User: The target is a PepSY domain-containing protein from Gammaproteobacteria: MVNKSILLSFLIFTGSFLWAAENKAACENISKAQAVSIAQSAIKGKALSASRSKRGDTVVYRVKVLLENGRVRTILVDGCKGQVIKVD

The starting design is a nanobody: QVQLVESGGGLVQAGGSLRLSCAASGRTFSDYGVGWFRQAPGKERDIVAAISWDGSNTYYADSVKGRFTISRDNAKNTVYLQMNSLKPEDTAVYYCNATGDGDDSENGFDSWGQGTQVTVSS

Folding the sequences together gives this model.
Amino acid sequence: MVNKSILLSFLIFTGSFLWAAENKAACENISKAQAVSIAQSAIKGKALSASRSKRGDTVVYRVKVLLENGRVRTILVDGCKGQVIKVD
Amino acid sequence: QVQLVESGGGLVQAGGSLRLSCAASGRTFSDYGVGWFRQAPGKERDIVAAISWDGSNTYYADSVKGRFTISRDNAKNTVYLQMNSLKPEDTAVYYCNATGDGDDSENGFDSWGQGTQVTVSS
């Protein structure tokens, strides 16, 4: 008797693979435009500047965003993983 | 390091106009954003207006919206603040500062110049 329950388990496991595949292990060093977009997804405001610092093989972006209330926030974005490190 | 010099301040009557200049040297104009700030005696330095490195984003404090216009001229490495309908409460020392996209703290991007005095008489 051929049981197809194993195929369902593989489909659920492949869903997990899609999540793992989106979390790329390779460091690609994102662009300034990508870093600005990531920062603006974290905080609503107008991007004023984006500077970068090299840390070994990776880049950290400092994105300065001006809020509607006149405050400037600095968002640190990991240039390898494309993730927010810190919001100042 | 970007070097910034403020100019264009002076004494003007209420309702008058002034155009401030922020001259940048060293790098091309397109590499950094610029903000105008002001500080009256005994008060904190507050942002007035800002323009992004590519000119696509501008900001104005509510107190100056509709009266002030920030702009940039890449050929002259200069950012301007056109101030119209000036009021006595606009009296302050005005500063520009680069919010650029180079290596920031090591290059002194947050250094302040001497500023330019704007005095608006009633």

How does it sit on the target?

Model: It has no reliably predicted position. Nothing here is made or tested at the bench, so structures and binding effects alike are computed. Residues are numbered sequentially along each chain. Every design is built on and compared with the working design, initially this nanobody, and only an improvement replaces it.

User: Would S52M+G102Y disrupt binding?

Model: Yes, predicted binding is worse. Ser52 in CDR2 and Gly102 in CDR3 both gain bulk, but the nanobody has no dependable placement before or after, so contacts cannot explain the decline.

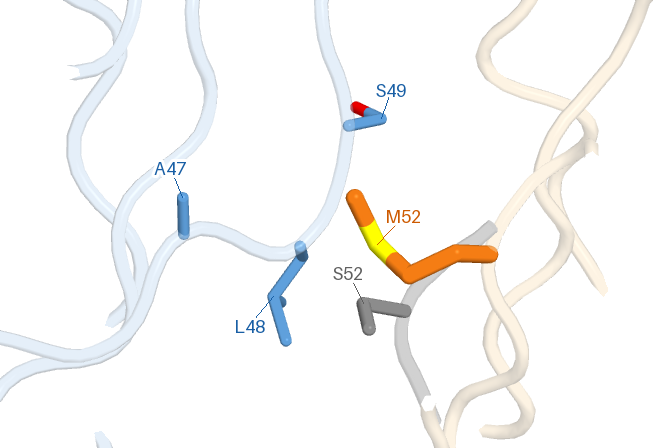
S52M near target Ala47, Leu48 and Ser49, with the old side chain gray, the new one orange and target residues blue. Dashes in these pictures mark polar contacts in a single prediction; a bond that most other predictions lack is treated as absent in the text.

User: What does D101G do to complex formation?

Model: It is predicted to leave it about the same. The mutation removes a negative charge from CDR3, and Gly101 makes no consistent contact with the target.

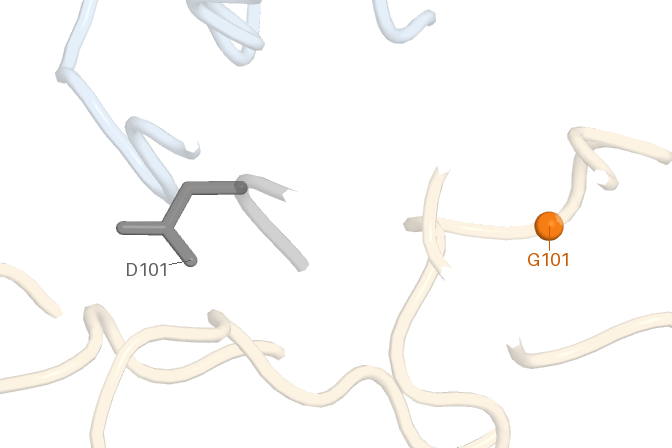
D101G, with the old binder overlaid on the new pose and no target residue close enough to draw.

User: Is A50S+Y59M harmful or helpful?

Model: Harmful, the prediction suggests. In CDR2, Ala50 gains a hydroxyl and Tyr59 trades its ring for a flexible chain. The placement remains uncertain, leaving the cause unclear.

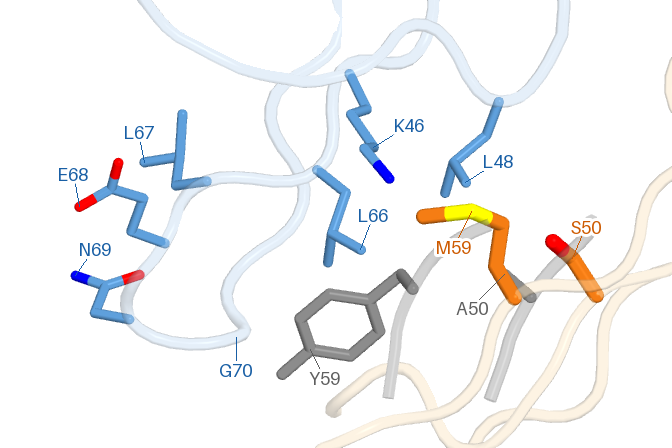
A50S+Y59M near target Lys46, Leu48, Leu66 and Gly70.

User: What does T99V+F109W do to affinity?

Model: It raises predicted affinity greatly, and this becomes the working design. The nanobody now has a defined position. In CDR3, Val99 rests against target Leu48 and Lys64, while Trp109 lies against target Leu48 and Val72 and hydrogen-bonds to the backbone of target Gly70.

Valine replaces threonine's hydroxyl with a methyl, and tryptophan offers a broader ring than phenylalanine, plus an NH donor. Both plausibly suit this hydrophobic patch on the target's strands, though this design cannot divide the credit.

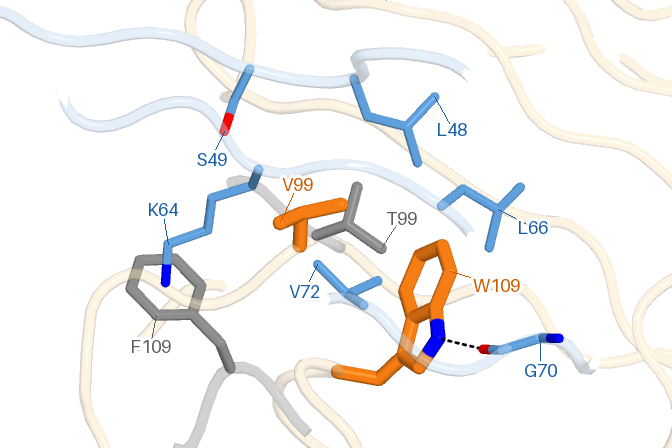
T99V+F109W near target Leu48, Lys64, Gly70 and Val72, with the old binder overlaid on the new pose.

User: True or false: the Y32F variant and the working design bind about equally.

Model: True, as modelled. Tyr32 in CDR1 only grazes target Leu48, and Phe32 grazes Leu48 and Ser49, so the hydroxyl seems dispensable. Binder Asp103 also comes near the like-charged target Asp88, without evident net cost.

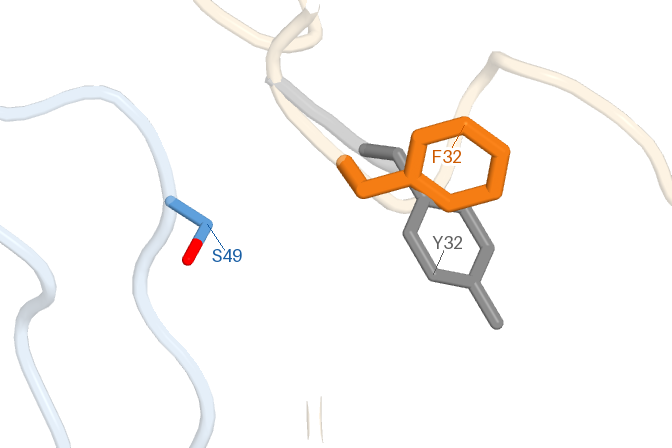
Y32F beside target Ser49.

User: Does the I51F variant bind more tightly than the working design?

Model: No, predicted binding is much weaker. Either residue at this CDR2 position merely brushes target Leu48. Elsewhere, binder Val99 gains a backbone hydrogen bond to target Ser49, but binder Trp109 loses its packing against Leu48. Position 51 usually faces a nanobody's core, so the bulky ring may distort the binding surface from behind.

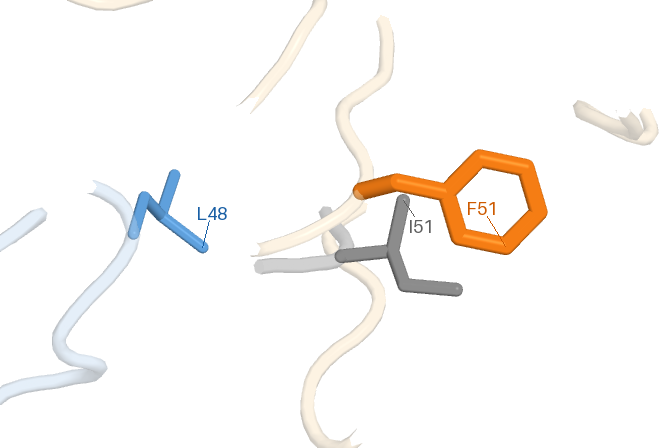
I51F beside target Leu48.

User: Would W53F+W109F disrupt binding?

Model: Yes, binding is predicted to weaken. Trp53 in CDR2 lies against target Lys32, Leu48, Ser49 and Ala50. Phe53 swaps the Leu48 packing for Val36 but keeps the backbone hydrogen bond with Leu48, and binder Gly33 gains one to target Ser49.

Phe109 retains none of tryptophan's steady contacts with target Leu48, Val72 and Gly70. That looks like the larger loss, although neither mutation is isolated.

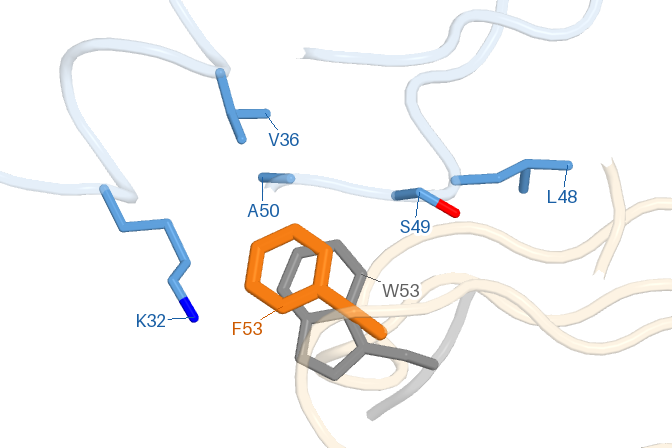
W53F among target Lys32, Val36, Leu48, Ser49 and Ala50.

User: Predict the effect of G33S on complex formation.

Model: It is predicted to be strongly disfavoured. Gly33 in CDR1 sits lightly against target Leu48 and Ser49, and with serine the nanobody no longer settles into a trustworthy position. There may be no room for a side chain so near that strand.

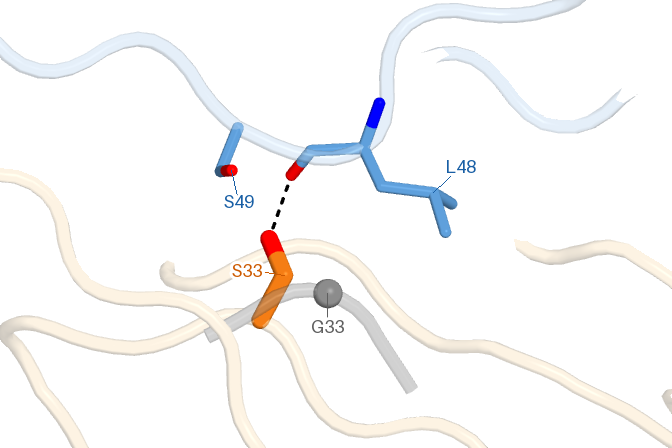
G33S beside target Leu48 and Ser49.

User: Does Y32R+G33A help or harm?

Model: It appears very harmful in the prediction. Arg32 loses tyrosine's faint contact with target Leu48. Ala33 presses against Leu48, but binder Trp53 loses its backbone hydrogen bond there and its packing on target Leu48 and Ser49. Even a methyl may wedge the partners apart, though the arginine could contribute too.

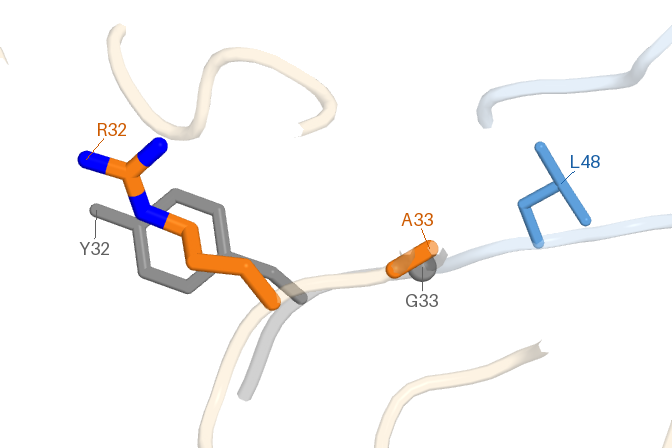
Y32R+G33A beside target Leu48.

User: How does G33R affect affinity?

Model: It sharply reduces predicted affinity. Where glycine skims target Leu48 and Ser49, arginine leans on Ser49, and the nanobody docks differently. As with serine and alanine, the original fit seems unable to accommodate a side chain.

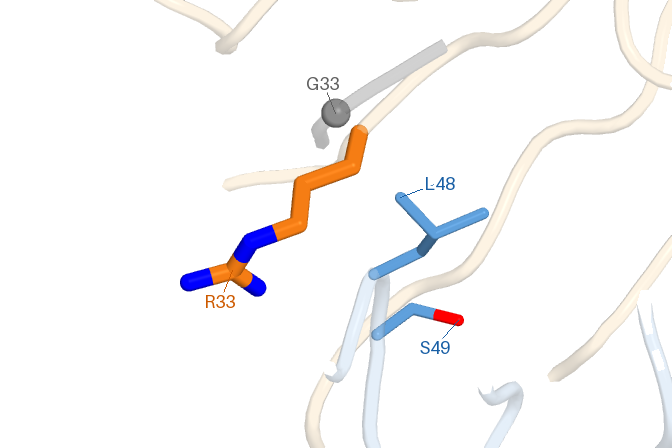
G33R near target Leu48 and Ser49, with the old binder overlaid on the new pose.

User: The E106P variant binds about as well as the working design. True or false?

Model: False; it is predicted to bind better and becomes the working design. Glu106 in CDR3 has no lasting target contact, and Pro106 only brushes target Val72. That hardly explains the gain. Removing an unpartnered charge near a hydrophobic patch may help, or the loop may settle differently.

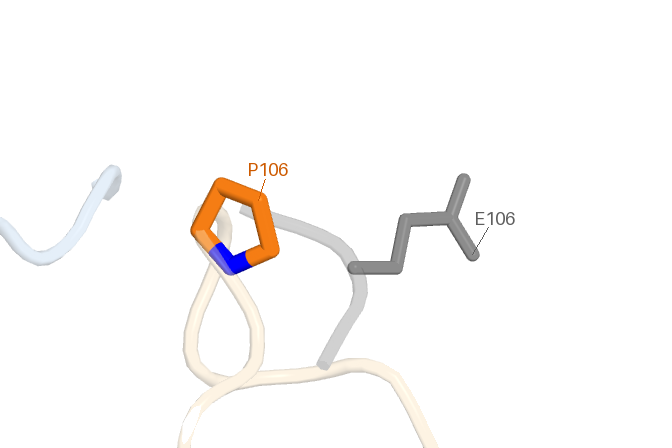
E106P, with the old binder overlaid on the new pose and no target residue within drawing range.

User: Does D31Y+V99S give tighter binding?

Model: No, modelled binding is far weaker. Asp31 in CDR1 grazes target Ser49, whereas Tyr31 finds no regular partner. Ser99 hydrogen-bonds to target Ser49 through both backbone and side chain, but gives up valine's packing against target Leu48. Polar bonds may be poor compensation for that hydrophobic contact, though Tyr31 could share the blame.

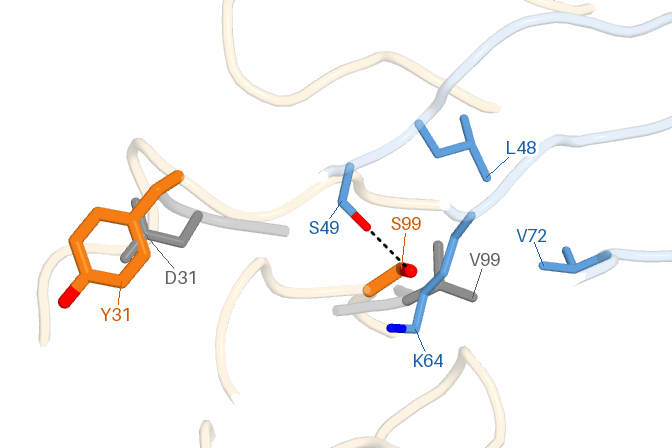
D31Y+V99S near target Leu48, Ser49, Lys64 and Val72.

User: Would G100P+D104E disrupt binding?

Model: Yes, predicted binding drops. In CDR3, Gly100 lightly touches target Ser49 and Lys64, and Pro100 touches only Lys64. Glu104 preserves aspartate's salt bridge with target Arg62. With contacts so similar, the cause is uncertain, but proline may restrict a backbone that needs glycine's freedom.

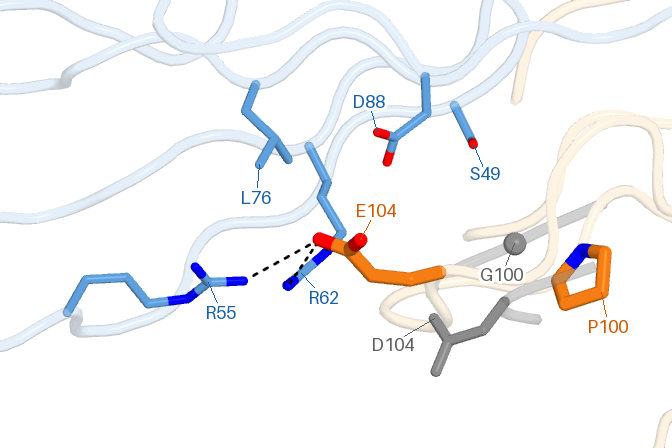
G100P+D104E near target Ser49, Arg55, Arg62 and Asp88.

User: What is the outlook for complex formation with G100P+S105A?

Model: It is predicted to be heavily disfavoured. Position 105 in CDR3 has no stable target contact as serine or alanine. The backbones of binder Pro100 and Gly102 gain hydrogen bonds to target Lys64, but binder Asp103 loses its own. Further away, backbone hydrogen bonds vanish between binder Gly33 and target Leu48, and between binder Thr58 and target Lys46.

Both designs containing Pro100 fare poorly, which casts suspicion on it without isolating it.

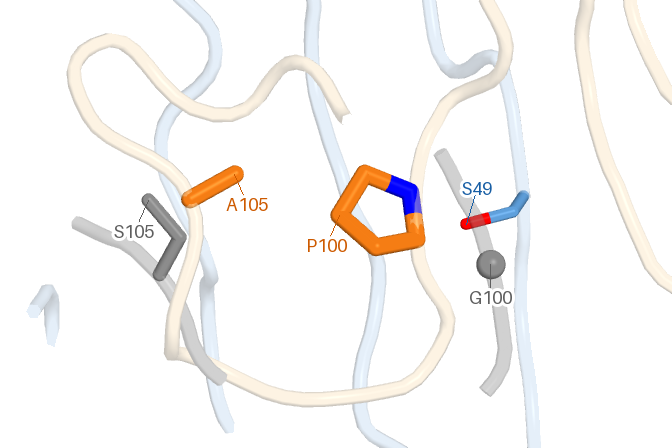
G100P+S105A near target Ser49.

User: Is D101E harmful or helpful?

Model: Neither, going by the prediction. Binder Asp101 sits against target Ser51 and hydrogen-bonds to it. The longer Glu101 keeps the charge and the packing but loses the bond, which suggests that this bond adds little.

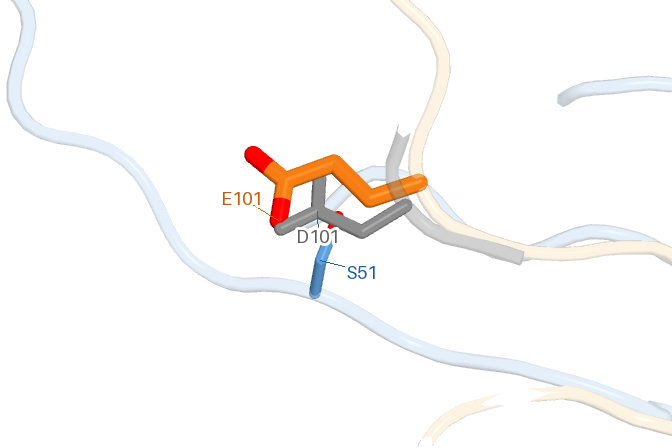
D101E beside target Ser51.

User: What happens to affinity with D31P+I51V?

Model: Predicted affinity falls. Pro31 still skims target Ser49, and Val51 still skims target Leu48. The losses appear in CDR3, where the hydrogen bonds from Asp101 to target Ser51 and from the Asp103 backbone to target Lys64 disappear. A stiffer CDR1 or a smaller core residue might shift the loops indirectly.

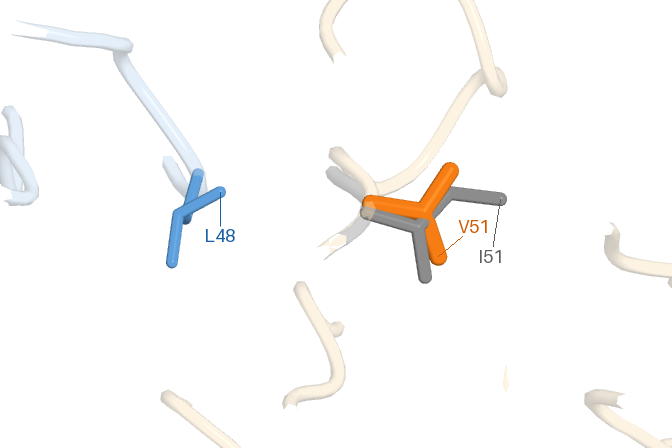
I51V beside target Leu48.

User: True or false: S52F+N107F binds about as well as the working design.

Model: False; it is predicted to bind far worse. Ser52 in CDR2 nestles against target Leu48, while Asn107 in CDR3 grazes target Arg71 and Val72. With both replaced by phenylalanine, no reliable placement remains. Crowding at position 52 is plausible and would fit the earlier methionine design, but neither design changes that position alone.

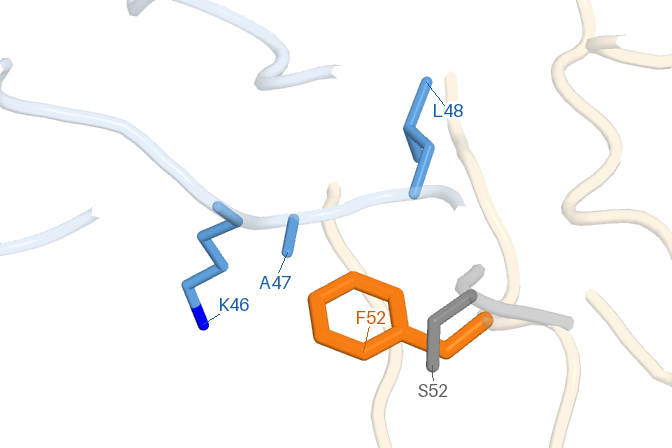
S52F near target Lys46, Ala47 and Leu48.

User: Does the P106G variant bind more tightly?

Model: No, predicted binding is essentially unchanged, so proline stays. Glycine drops the light contact with target Val72, and binder Asp103 loses its backbone hydrogen bond to target Lys64. Since flexible glycine does about as well as rigid proline, the earlier gain probably owes more to removing glutamate than to stiffening the loop.

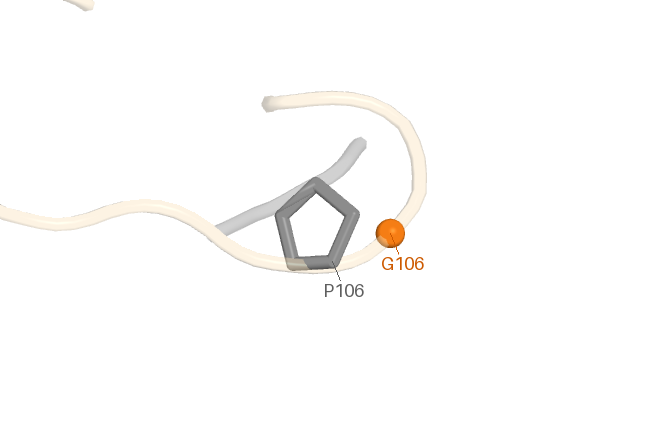
P106G, with no target residue near enough to draw.

User: Would D101S disrupt binding?

Model: No, it enhances predicted binding and becomes the working design. Binder Asp101 engages only target Ser51. Ser101 tucks against target Ser49, Ala50 and Arg62. Its hydroxyl hydrogen-bonds to the Ser51 side chain and the Ala50 and Ser51 backbones, while its own backbone bonds to Ser51 and Arg62.

Nearby, binder Val99 gains a backbone hydrogen bond to target Ser49, and the backbones of binder Gly100 and Pro106 replace that of Asp103 in bonding to target Lys64. A small hydroxyl side chain seems to let CDR3 lie closer than either acid does, while offering bonds that glycine cannot.

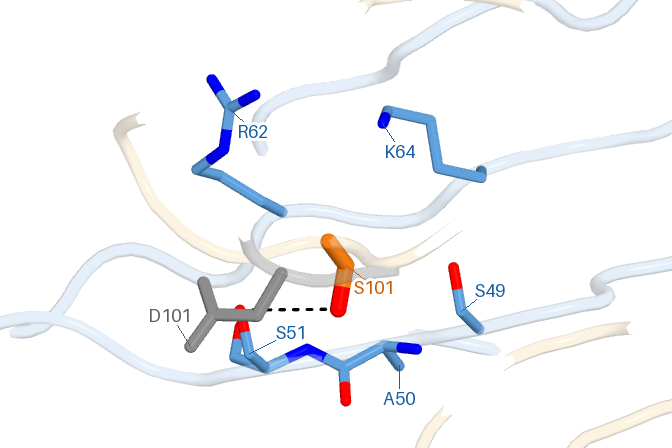
D101S among target Ser49, Ala50, Ser51, Arg62 and Lys64.

User: Which design is best overall?

Model: The one carrying T99V+S101 in place of the original threonine and aspartate, together with Pro106 and Trp109; in full, T99V+D101S+E106P+F109W: QVQLVESGGGLVQAGGSLRLSCAASGRTFSDYGVGWFRQAPGKERDIVAAISWDGSNTYYADSVKGRFTISRDNAKNTVYLQMNSLKPEDTAVYYCNAVGSGDDSPNGWDSWGQGTQVTVSS

It is predicted to bind far better than the start, although confidence in its interface is only moderate.

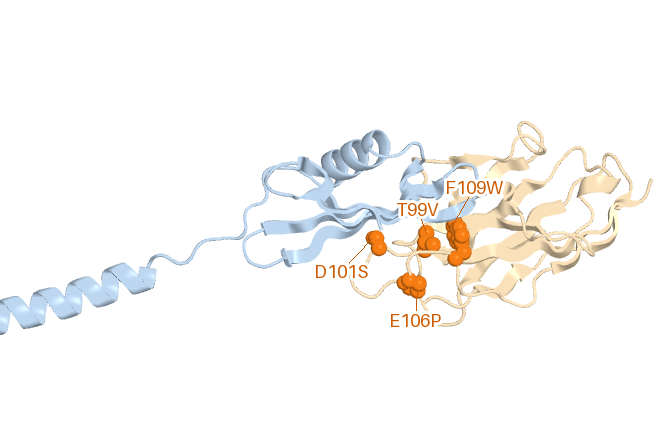
The final complex, with the target pale blue, the binder pale orange and side chains that differ from the start as orange spheres.

User: What does this target want from a binder?

Model: The predictions favour hydrophobic cover for target Leu48, surrounded by hydrogen bonds to the target's strands. Binder Ala50, Ser52, Trp53, Val99 and Trp109 all gather on that leucine. The favoured combination has a compact nonpolar side chain at 99 and tryptophans at 53 and 109, the latter also reaching target Val72 and Gly70. Binder Ile47 and Tyr59 cover target Leu66.

At binder position 101, they favour a small hydroxyl side chain near target Ser51. Glycine at 33 lets the backbone bond with target Leu48, and glycine looks safest at 100. Position 106 takes proline or glycine in preference to glutamate.

They disfavour every side chain tried at binder position 33 and phenylalanine in place of Ile51. Less certainly, because these come from paired mutations, they argue against bulk at 52, serine at 99, proline at 100 and phenylalanine at 109. Extra hydrogen bonds do not appear to compensate when packing around target Leu48 is lost.